The target is a bacterial anti-sigma factor antagonist, possibly a single domain of the protein.

Target sequence: MKIKSRIDESIAILEIEGSLSSEEKLIFEKEINQYVEKKLNLVLDLSKVTFIDSTTLGSLVKYYSIYRKENKHILMASINRQIYDVFQLTGIAKQIQIFDSTQKAIDFIRGS

Starting nanobody (residues numbered sequentially along the chain): EVQLVESGGGLVQAGGSLRLSCVASGITISSNILAWYRQPPGNERDWVATIFGDHTRYADSVKGRFTVSRDNAKNTLYLQMNSLEPEDTATYYCWDFNSKIWGQGTLVTVSS

Folding the sequences together gives this model.
């Protein structure tokens, strides 16, 4: 798993590549926690994510709760159908907004 | 080596209650996405409920009447079914997302 991160005018953008599995959980959480501490809105670009398991999906739900309590956004961009089906099965698709592209998620945060 | 064994099905009058159990082995249910499905006679399997950590989600047809829960110490998933209707007649299956394993099923018959 690779994570590329950047900040675009107070929005953190994480490009994640590969599988989000339990072996990758610590790396994934370490990266997100730094932006939680900075109180930045977060966009996760999942365009290169091929798989997610229950443990890592649990981490996403935890961060959604943290962001909601802080009145901040955590948004998903560019997920494939397989990952979207998991989000529907668990009900996560109703809680976390999903966008066609990272730019559309950024535009949403800024009120475009 | 993942096994799921459902039990608790039977014949019940409309308006009655049943609790189904699903005992798991080869997985730890506390971190997994687990679901109940049902297959009415002559029909396809329909999703009933999902549990994932502390999150639960229900099909509209059972919302308010069915409750999914788990006992981590017994590695057991439960489905509490109240206010049963004849349309709830089906074979009920538990399912694990990560392994894609189904149980053998338990038959619930609701008589009018």
């Amino acid at each position: 798993m690779k994570i590329k991160s950047r900040i675009d005018e107070s929005i953190a953008i994480l490009e994640i590549e590969g599988s989000l599995s339990s072996e990758e959980k610590l790396i994934f959480e370490k990266e997100i926690n730094q932006y939680v501490e900075k109180k930045l809105n977060l966009v996760l670009d999942l365009s290169k994510v091929t798989f997610i398991d229950s443990t890592t999906l649990g981490s996403l739900v935890k961060y959604y709760s943290i962001y909601r309590k802080e009145n901040k956004h955590i948004l998903m961009a560019s997920i494939n159908r397989q990952i979207y089906d998991v989000f529907q099965l668990t009900g996560i698709a109703k809680q976390i907004q999903i966008f066609d592209s990272t730019q559309k998620a950024i535009d949403f945060i800024r009120g475009s | 080596e993942v096994q799921l064994v459902e039990s608790g099905g039977g014949l019940v009058q409309a308006g009655g209650s049943l609790r189904l159990s699903c005992v798991a082995s080869g997985i730890t249910i506390s971190s997994n996405i687990l679901a109940w499905y049902r297959q009415p006679p002559g029909n396809e399997r329909d999703w009933v409920a999902t549990i994932f950590g502390d999150h639960t989600r229900y099909a509209d047809s059972v919302k308010g009447r069915f409750t999914v829960s788990r006992d981590n110490a017994k590695n057991t998933l439960y489905l509490q079914m109240n206010s049963l209707e004849p349309e709830d007649t089906a074979t009920y299956y538990c399912w694990d997302f990560n392994s894609k394993i189904w149980g053998q099923g338990t038959l619930v018959t609701v008589s009018s």

None of the binders described here has been made or assayed; all structures and binding effects are computed predictions.

## Trial 1: Ile33Trp

The predicted affinity of the Ile33Trp variant, set against the starting design, comes out behind. Ile33, in the binder's CDR1, rests against target Ser54, Leu57 and Thr90. With tryptophan there, the complex cannot be modelled reliably, perhaps because the indole is too large for a space that suits isoleucine. The starting design remains the incumbent.

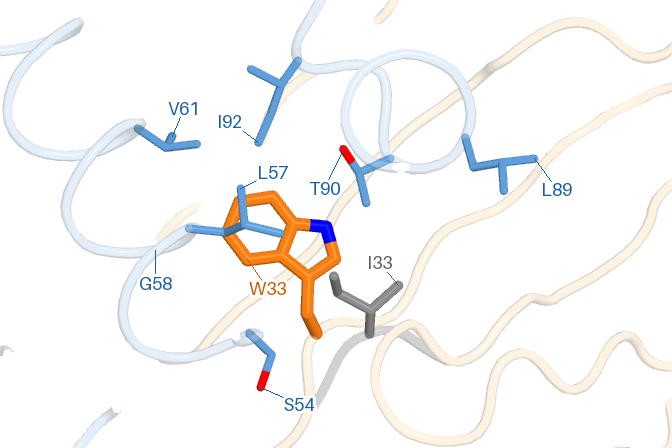
Ile33Trp near target Ser54, Leu57 and Thr90, with the old side chain in gray, the new one in orange and target residues in blue. In every panel, a dashed line is a polar contact in that particular model; the text counts only contacts that most of the models share.

## Trial 2: Thr50Asn + Phe52Ile

For Thr50Asn + Phe52Ile, predicted binding is weakened relative to the incumbent. Both positions lie in the binder's CDR2. Thr50 hydrogen-bonds to the backbone of target Leu89 and touches Thr90, while Phe52 covers target Ser54, Leu57, Gly58 and Thr90. The variant finds no dependable binding arrangement, and this trial cannot apportion the loss between the substitutions.

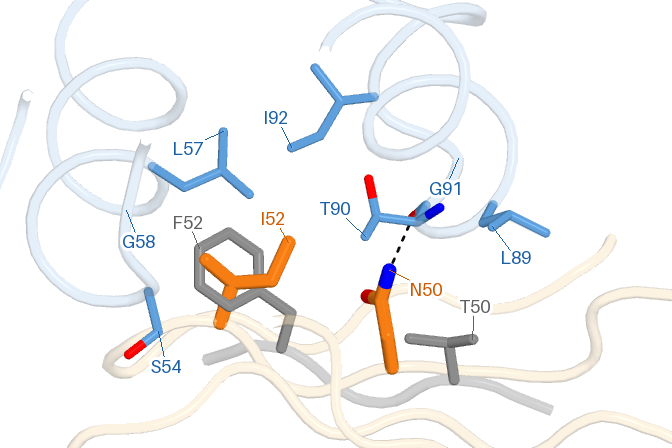
Thr50Asn + Phe52Ile, with target Ser54, Leu57, Gly58, Leu89 and Thr90.

## Trial 3: Phe52Arg

With Phe52Arg on the binder, predicted affinity is decreased relative to the incumbent. The placement of the binder becomes uncertain. A flexible, charged side chain is probably a poor replacement for a flat ring on the uncharged patch around target Leu57 and Gly58, which offers it no acidic partner.

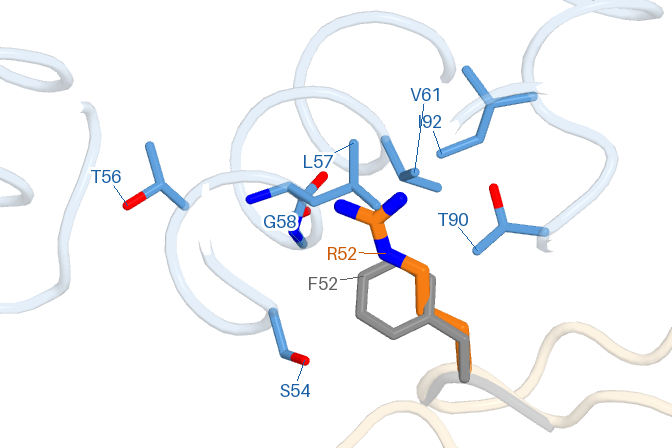
Phe52Arg laid onto the earlier design's pose, near target Ser54, Leu57, Gly58 and Thr90.

## Trial 4: Phe52Ile

The Phe52Ile variant comes out behind the incumbent in predicted affinity. It too lacks a credible pose, so this substitution is damaging even without Thr50Asn. Hydrophobicity alone appears insufficient: branched isoleucine presumably cannot match the broad face that phenylalanine lays over target Gly58 and its neighbors.

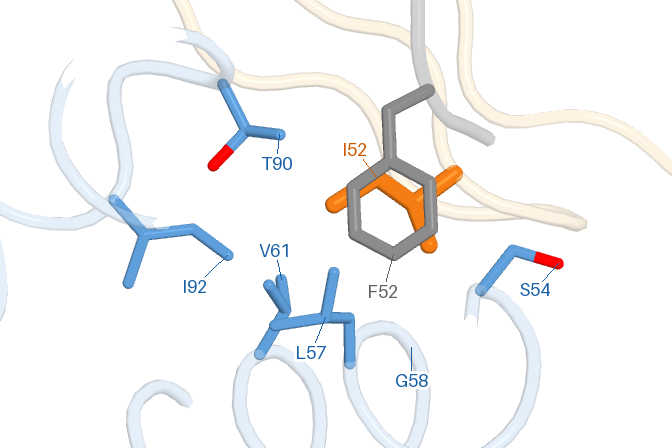
Phe52Ile, with target Ser54, Leu57, Gly58 and Thr90.

## Trial 5: Ile33Pro

For Ile33Pro, binding is predicted to weaken relative to the incumbent. No well-defined complex emerges. Proline has less reach toward target Ser54, Leu57 and Thr90, lacks a backbone NH and may distort CDR1. Together with the tryptophan result, this suggests that the site depends on isoleucine's size and shape.

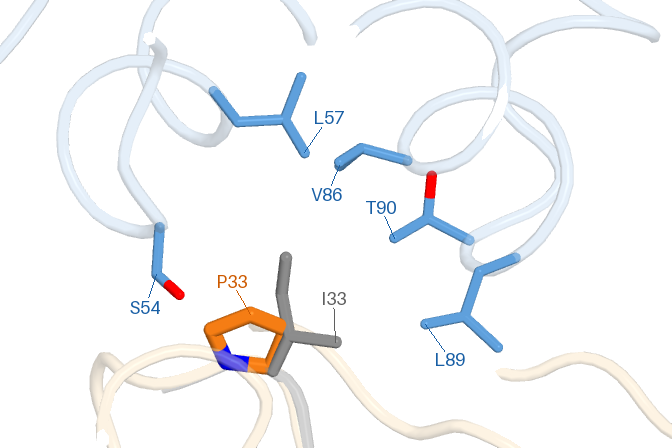
Ile33Pro laid onto the earlier design's pose, near target Ser54, Leu57 and Thr90.

## Trial 6: Asn98Asp

With Asn98Asp on the binder, predicted affinity is greatly increased relative to the incumbent. Asn98, in CDR3, only grazes target Asp53 and Ser54. Aspartate sits against both and hydrogen-bonds to the side chain and backbone of Ser54. A carboxylate is a strong acceptor, and these bonds apparently outweigh the nearby negative charge of Asp53. Binder Asn32 also reaches Ser54, and binder Phe52 and His55 reach target Ile92, although binder Arg57 leaves target Gly91. This variant becomes the incumbent.

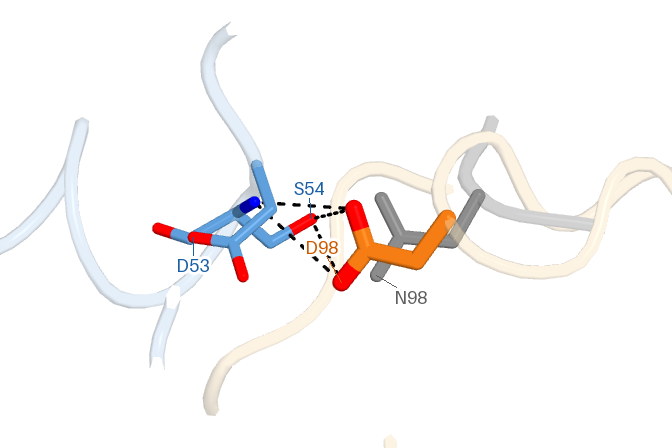
Asn98Asp beside target Asp53 and Ser54.

## Trial 7: Ser31Asn + His55Tyr

The predicted affinity of the Ser31Asn + His55Tyr variant, set against the incumbent, comes out about even. At binder position 31 in CDR1, either residue merely brushes target Ser54 and Thr55. In CDR2, His55 touches target Ile92 and hydrogen-bonds to Gln95; tyrosine preserves both interactions and adds packing against Val61 and Gln95. The extra contact brings no evident net gain, and neither substitution is kept.

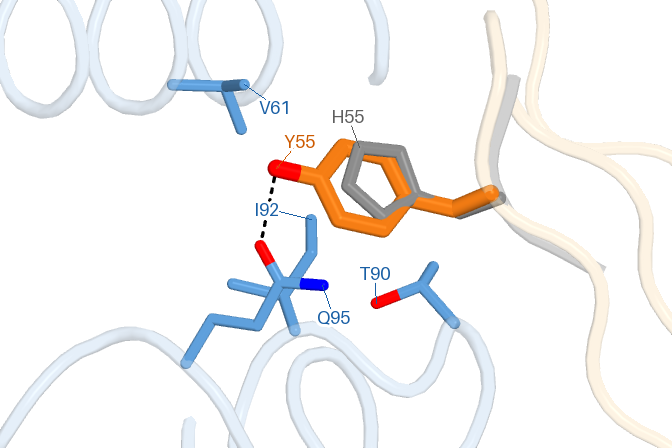
His55Tyr, with target Val61, Ile92 and Gln95.

## Trial 8: Asp98Gly

For Asp98Gly, predicted binding is sharply weakened relative to the incumbent. Glycine has no side chain with which to engage target Ser54 and makes no lasting contact with the target. Binder Ile33 also loses its backbone hydrogen bond to Ser54, and a new one from binder Ser31 does not compensate. The result supports the carboxylate as an anchor in this pose.

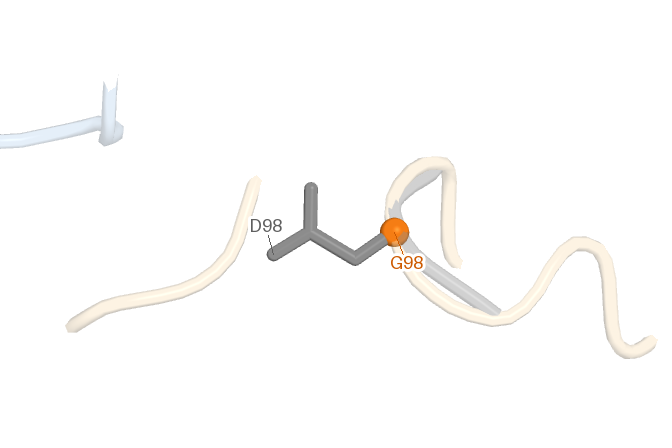
Asp98Gly, with the old binder laid onto the new pose and no target residue close enough to be drawn.

## Trial 9: Phe52His

With Phe52His on the binder, predicted affinity falls far below that of the incumbent. Histidine hydrogen-bonds to the backbone of target Ser54 and still touches Leu57, but gives up phenylalanine's packing on Ser54, Gly58, Thr90 and Ile92. Binder His55 also loses its hold on target Ile92 and Gln95. Taken with arginine and isoleucine, this smaller, polar ring suggests that position 52 needs a side chain both flat and nonpolar.

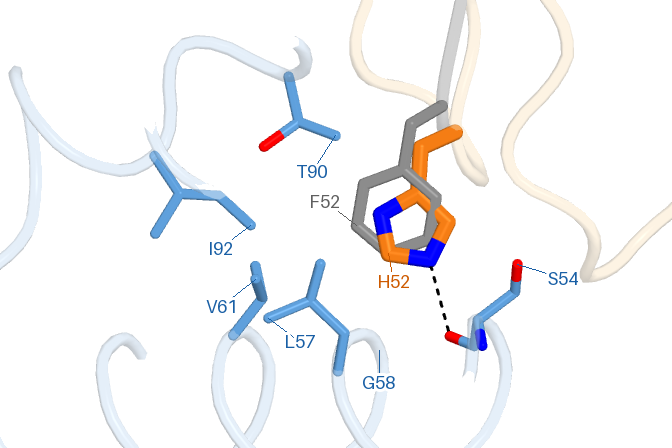
Phe52His, with target Ser54, Leu57, Gly58, Thr90 and Ile92.

## Trial 10: Phe97Leu

The Phe97Leu variant comes out far behind the incumbent in predicted affinity. Both residues at this CDR3 position touch target Val86, so the direct contact does not explain the drop. Elsewhere, binder Asn32 and Phe52 part from target Ser54, and binder His55 from target Ile92. The larger ring may help seat the whole binding face.

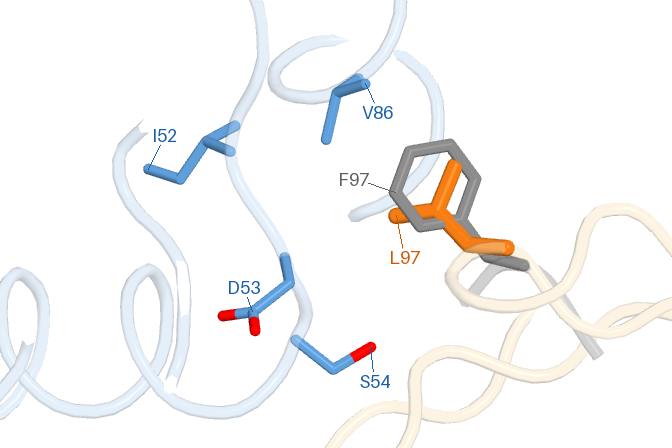
Phe97Leu, with target Ile52, Asp53, Ser54 and Val86.

## Trial 11: His55Thr

For His55Thr, predicted binding is weakened relative to the incumbent. Threonine only skims target Thr90 and Gln95, losing histidine's contact with Ile92 and its hydrogen bond to Gln95. In the current pose, this short side chain probably cannot span a gap that histidine and tyrosine both bridge.

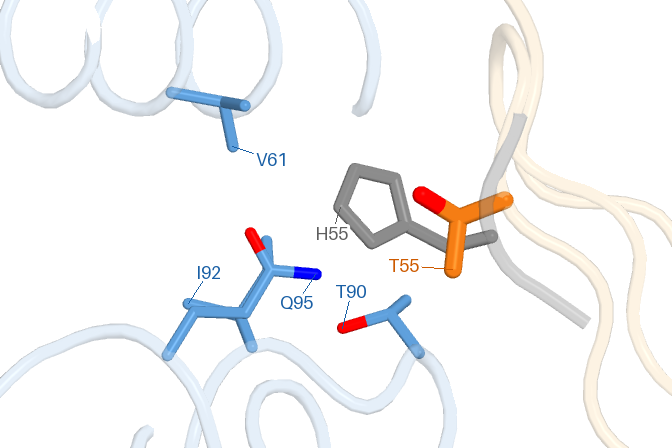
His55Thr, with target Thr90, Ile92 and Gln95.

## Trial 12: His55Phe

With His55Phe on the binder, predicted affinity roughly matches that of the incumbent. Phenylalanine lies against target Val61, Ile92 and Gln95 but cannot form histidine's hydrogen bond to Gln95. That bond thus seems replaceable by ring packing in this pose. The incumbent retains His55.

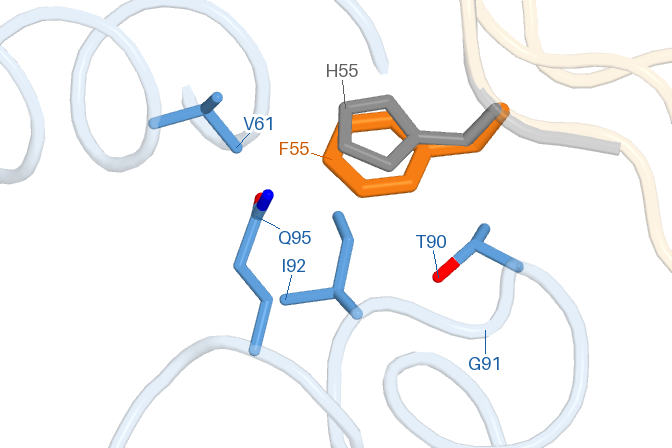
His55Phe, with target Val61, Ile92 and Gln95.

## Trial 13: Ile33Thr + Arg57Pro

The predicted affinity of the Ile33Thr + Arg57Pro variant, set against the incumbent, comes out far behind. Binder Ile33 contacts target Ser54 and Thr90, while Arg57, in CDR2, lies along target Gln88 and hydrogen-bonds to its backbone. The variant cannot be placed on the target with confidence. Threonine offers less nonpolar surface and proline may strain CDR2, but their effects are not separable here.

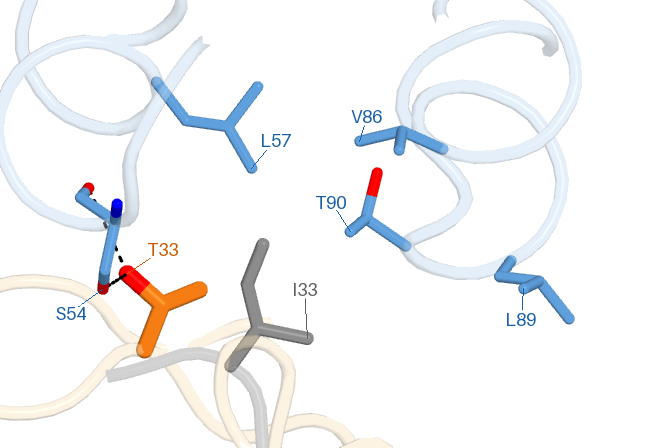
Ile33Thr, with target Ser54, Leu57 and Thr90.

## Trial 14: Arg57Leu

For Arg57Leu, predicted binding is improved relative to the incumbent. The binder shifts on the target, and position 57 exchanges its contacts with target Gln88 for packing against Val61, Tyr64, Ile92 and Gln95. This largely hydrophobic patch plausibly suits leucine better than a charged side chain. In the framework, binder Tyr37 gains a hydrogen bond to the backbone of target Leu89, and Trp47 meets target Thr90. Binder Ile33 gains target Leu57 while losing Thr90 and its backbone bond to Ser54. The benefit may therefore reflect the whole rearrangement. Arg57Leu joins Asn98Asp in the incumbent.

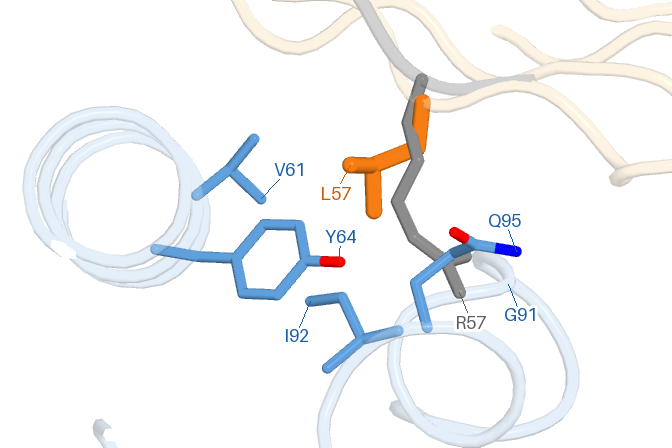
Arg57Leu, with the old binder laid onto the new pose, near target Val61, Tyr64, Ile92 and Gln95.

## Trial 15: Trp95Thr

With Trp95Thr on the binder, predicted affinity is greatly decreased relative to the incumbent. Trp95, at the base of CDR3, presses against target Leu89, and without it no reliable complex is obtained. Threonine probably leaves that leucine uncovered and may also remove support for the loop.

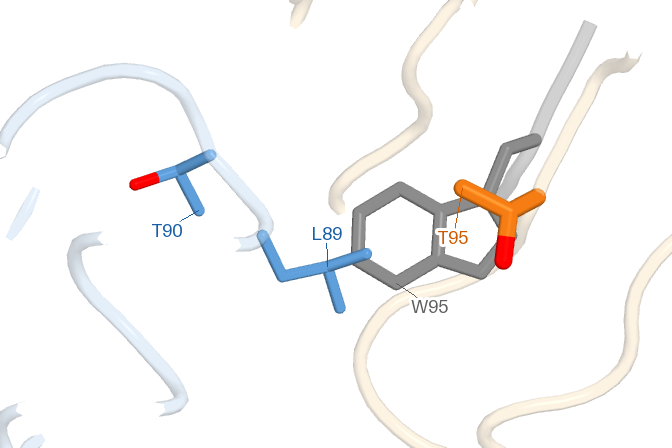
Trp95Thr, with target Leu89 and Thr90.

## Trial 16: His55Asp + Lys100Arg

The His55Asp + Lys100Arg variant comes out ahead of the incumbent in predicted affinity. Since the shift in pose, binder His55 has faced target Val61 and Lys62. Aspartate loses Val61, stays against Lys62 and adds a hydrogen bond to target Ser65; the lysine's positive charge may also favor it. In CDR3, Lys100 has no persistent target contact, whereas arginine lightly touches target Val86 and Leu89. The contacts point more toward Asp55, but neither substitution is tried alone. Both are carried forward.

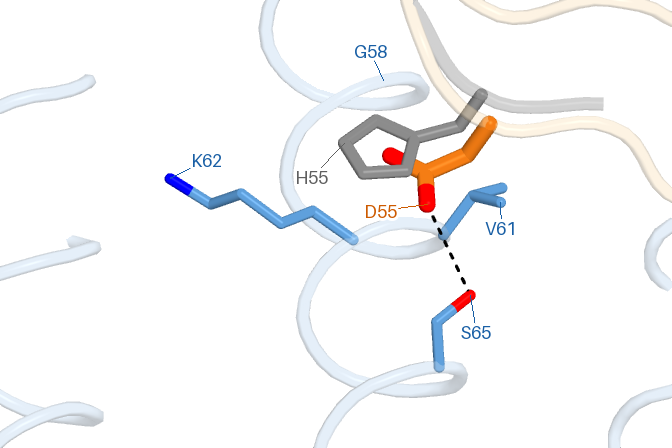
His55Asp, with target Val61, Lys62 and Ser65.

## Trial 17: Asp55Tyr + Trp95Tyr

For Asp55Tyr + Trp95Tyr, predicted binding is much weakened relative to the incumbent. Binder Tyr55 touches target Val61 and Lys62 but forfeits the hydrogen bond to Ser65. Binder Tyr95 no longer holds target Leu89 or any other target residue. The latter loss agrees with the Trp95Thr result, although either substitution could contribute. Neither is kept.

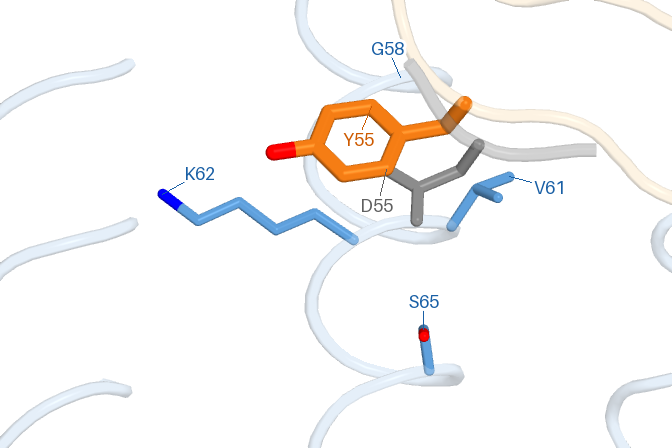
Asp55Tyr, with target Val61, Lys62 and Ser65.

## Final design

The best design carries His55Asp + Arg57Leu + Asn98Asp + Lys100Arg. Its interface is modelled with confidence, and it is predicted to bind far better than the starting nanobody.

Final sequence: EVQLVESGGGLVQAGGSLRLSCVASGITISSNILAWYRQPPGNERDWVATIFGDDTLYADSVKGRFTVSRDNAKNTLYLQMNSLEPEDTATYYCWDFDSRIWGQGTLVTVSS

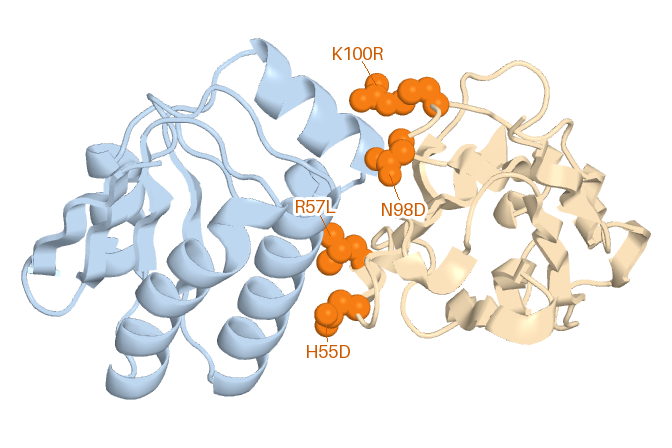
The final complex, with the target in pale blue, the binder in pale orange and the side chains that differ from the start as orange spheres.

The predictions favor close-fitting nonpolar side chains over the target's helical surface. Binder Ile33 meets target Ser54 and Leu57; Phe52 covers target Gly58, Val61, Thr90 and Ile92; Trp95 holds target Leu89; and Phe97 spans target Ser54, Leu57, Val86 and Thr90. Leucine is preferred to arginine at binder position 57, where it reaches target Val61, Tyr64, Ile92 and Gln95. Binder Trp47 adds packing around target Thr90 and Gly91, while Tyr37 and Thr50 hydrogen-bond to the target backbone at Leu89 and Thr90, though none of these three is varied alone.

Around this core, the predictions favor short acidic side chains near target serines. Binder Asp98 gives a large gain when it engages target Ser54, although it is not among the steady contacts of the final pose. Binder Asp55 suits target Lys62 and Ser65 in that pose, but shares its credit with Arg100; in the earlier pose, a ring serves better there than threonine.

The changes to avoid, on these predictions, are bulk or proline at binder position 33, a charged, polar or branched replacement for Phe52, smaller side chains in place of Trp95 or Phe97, and glycine at position 98.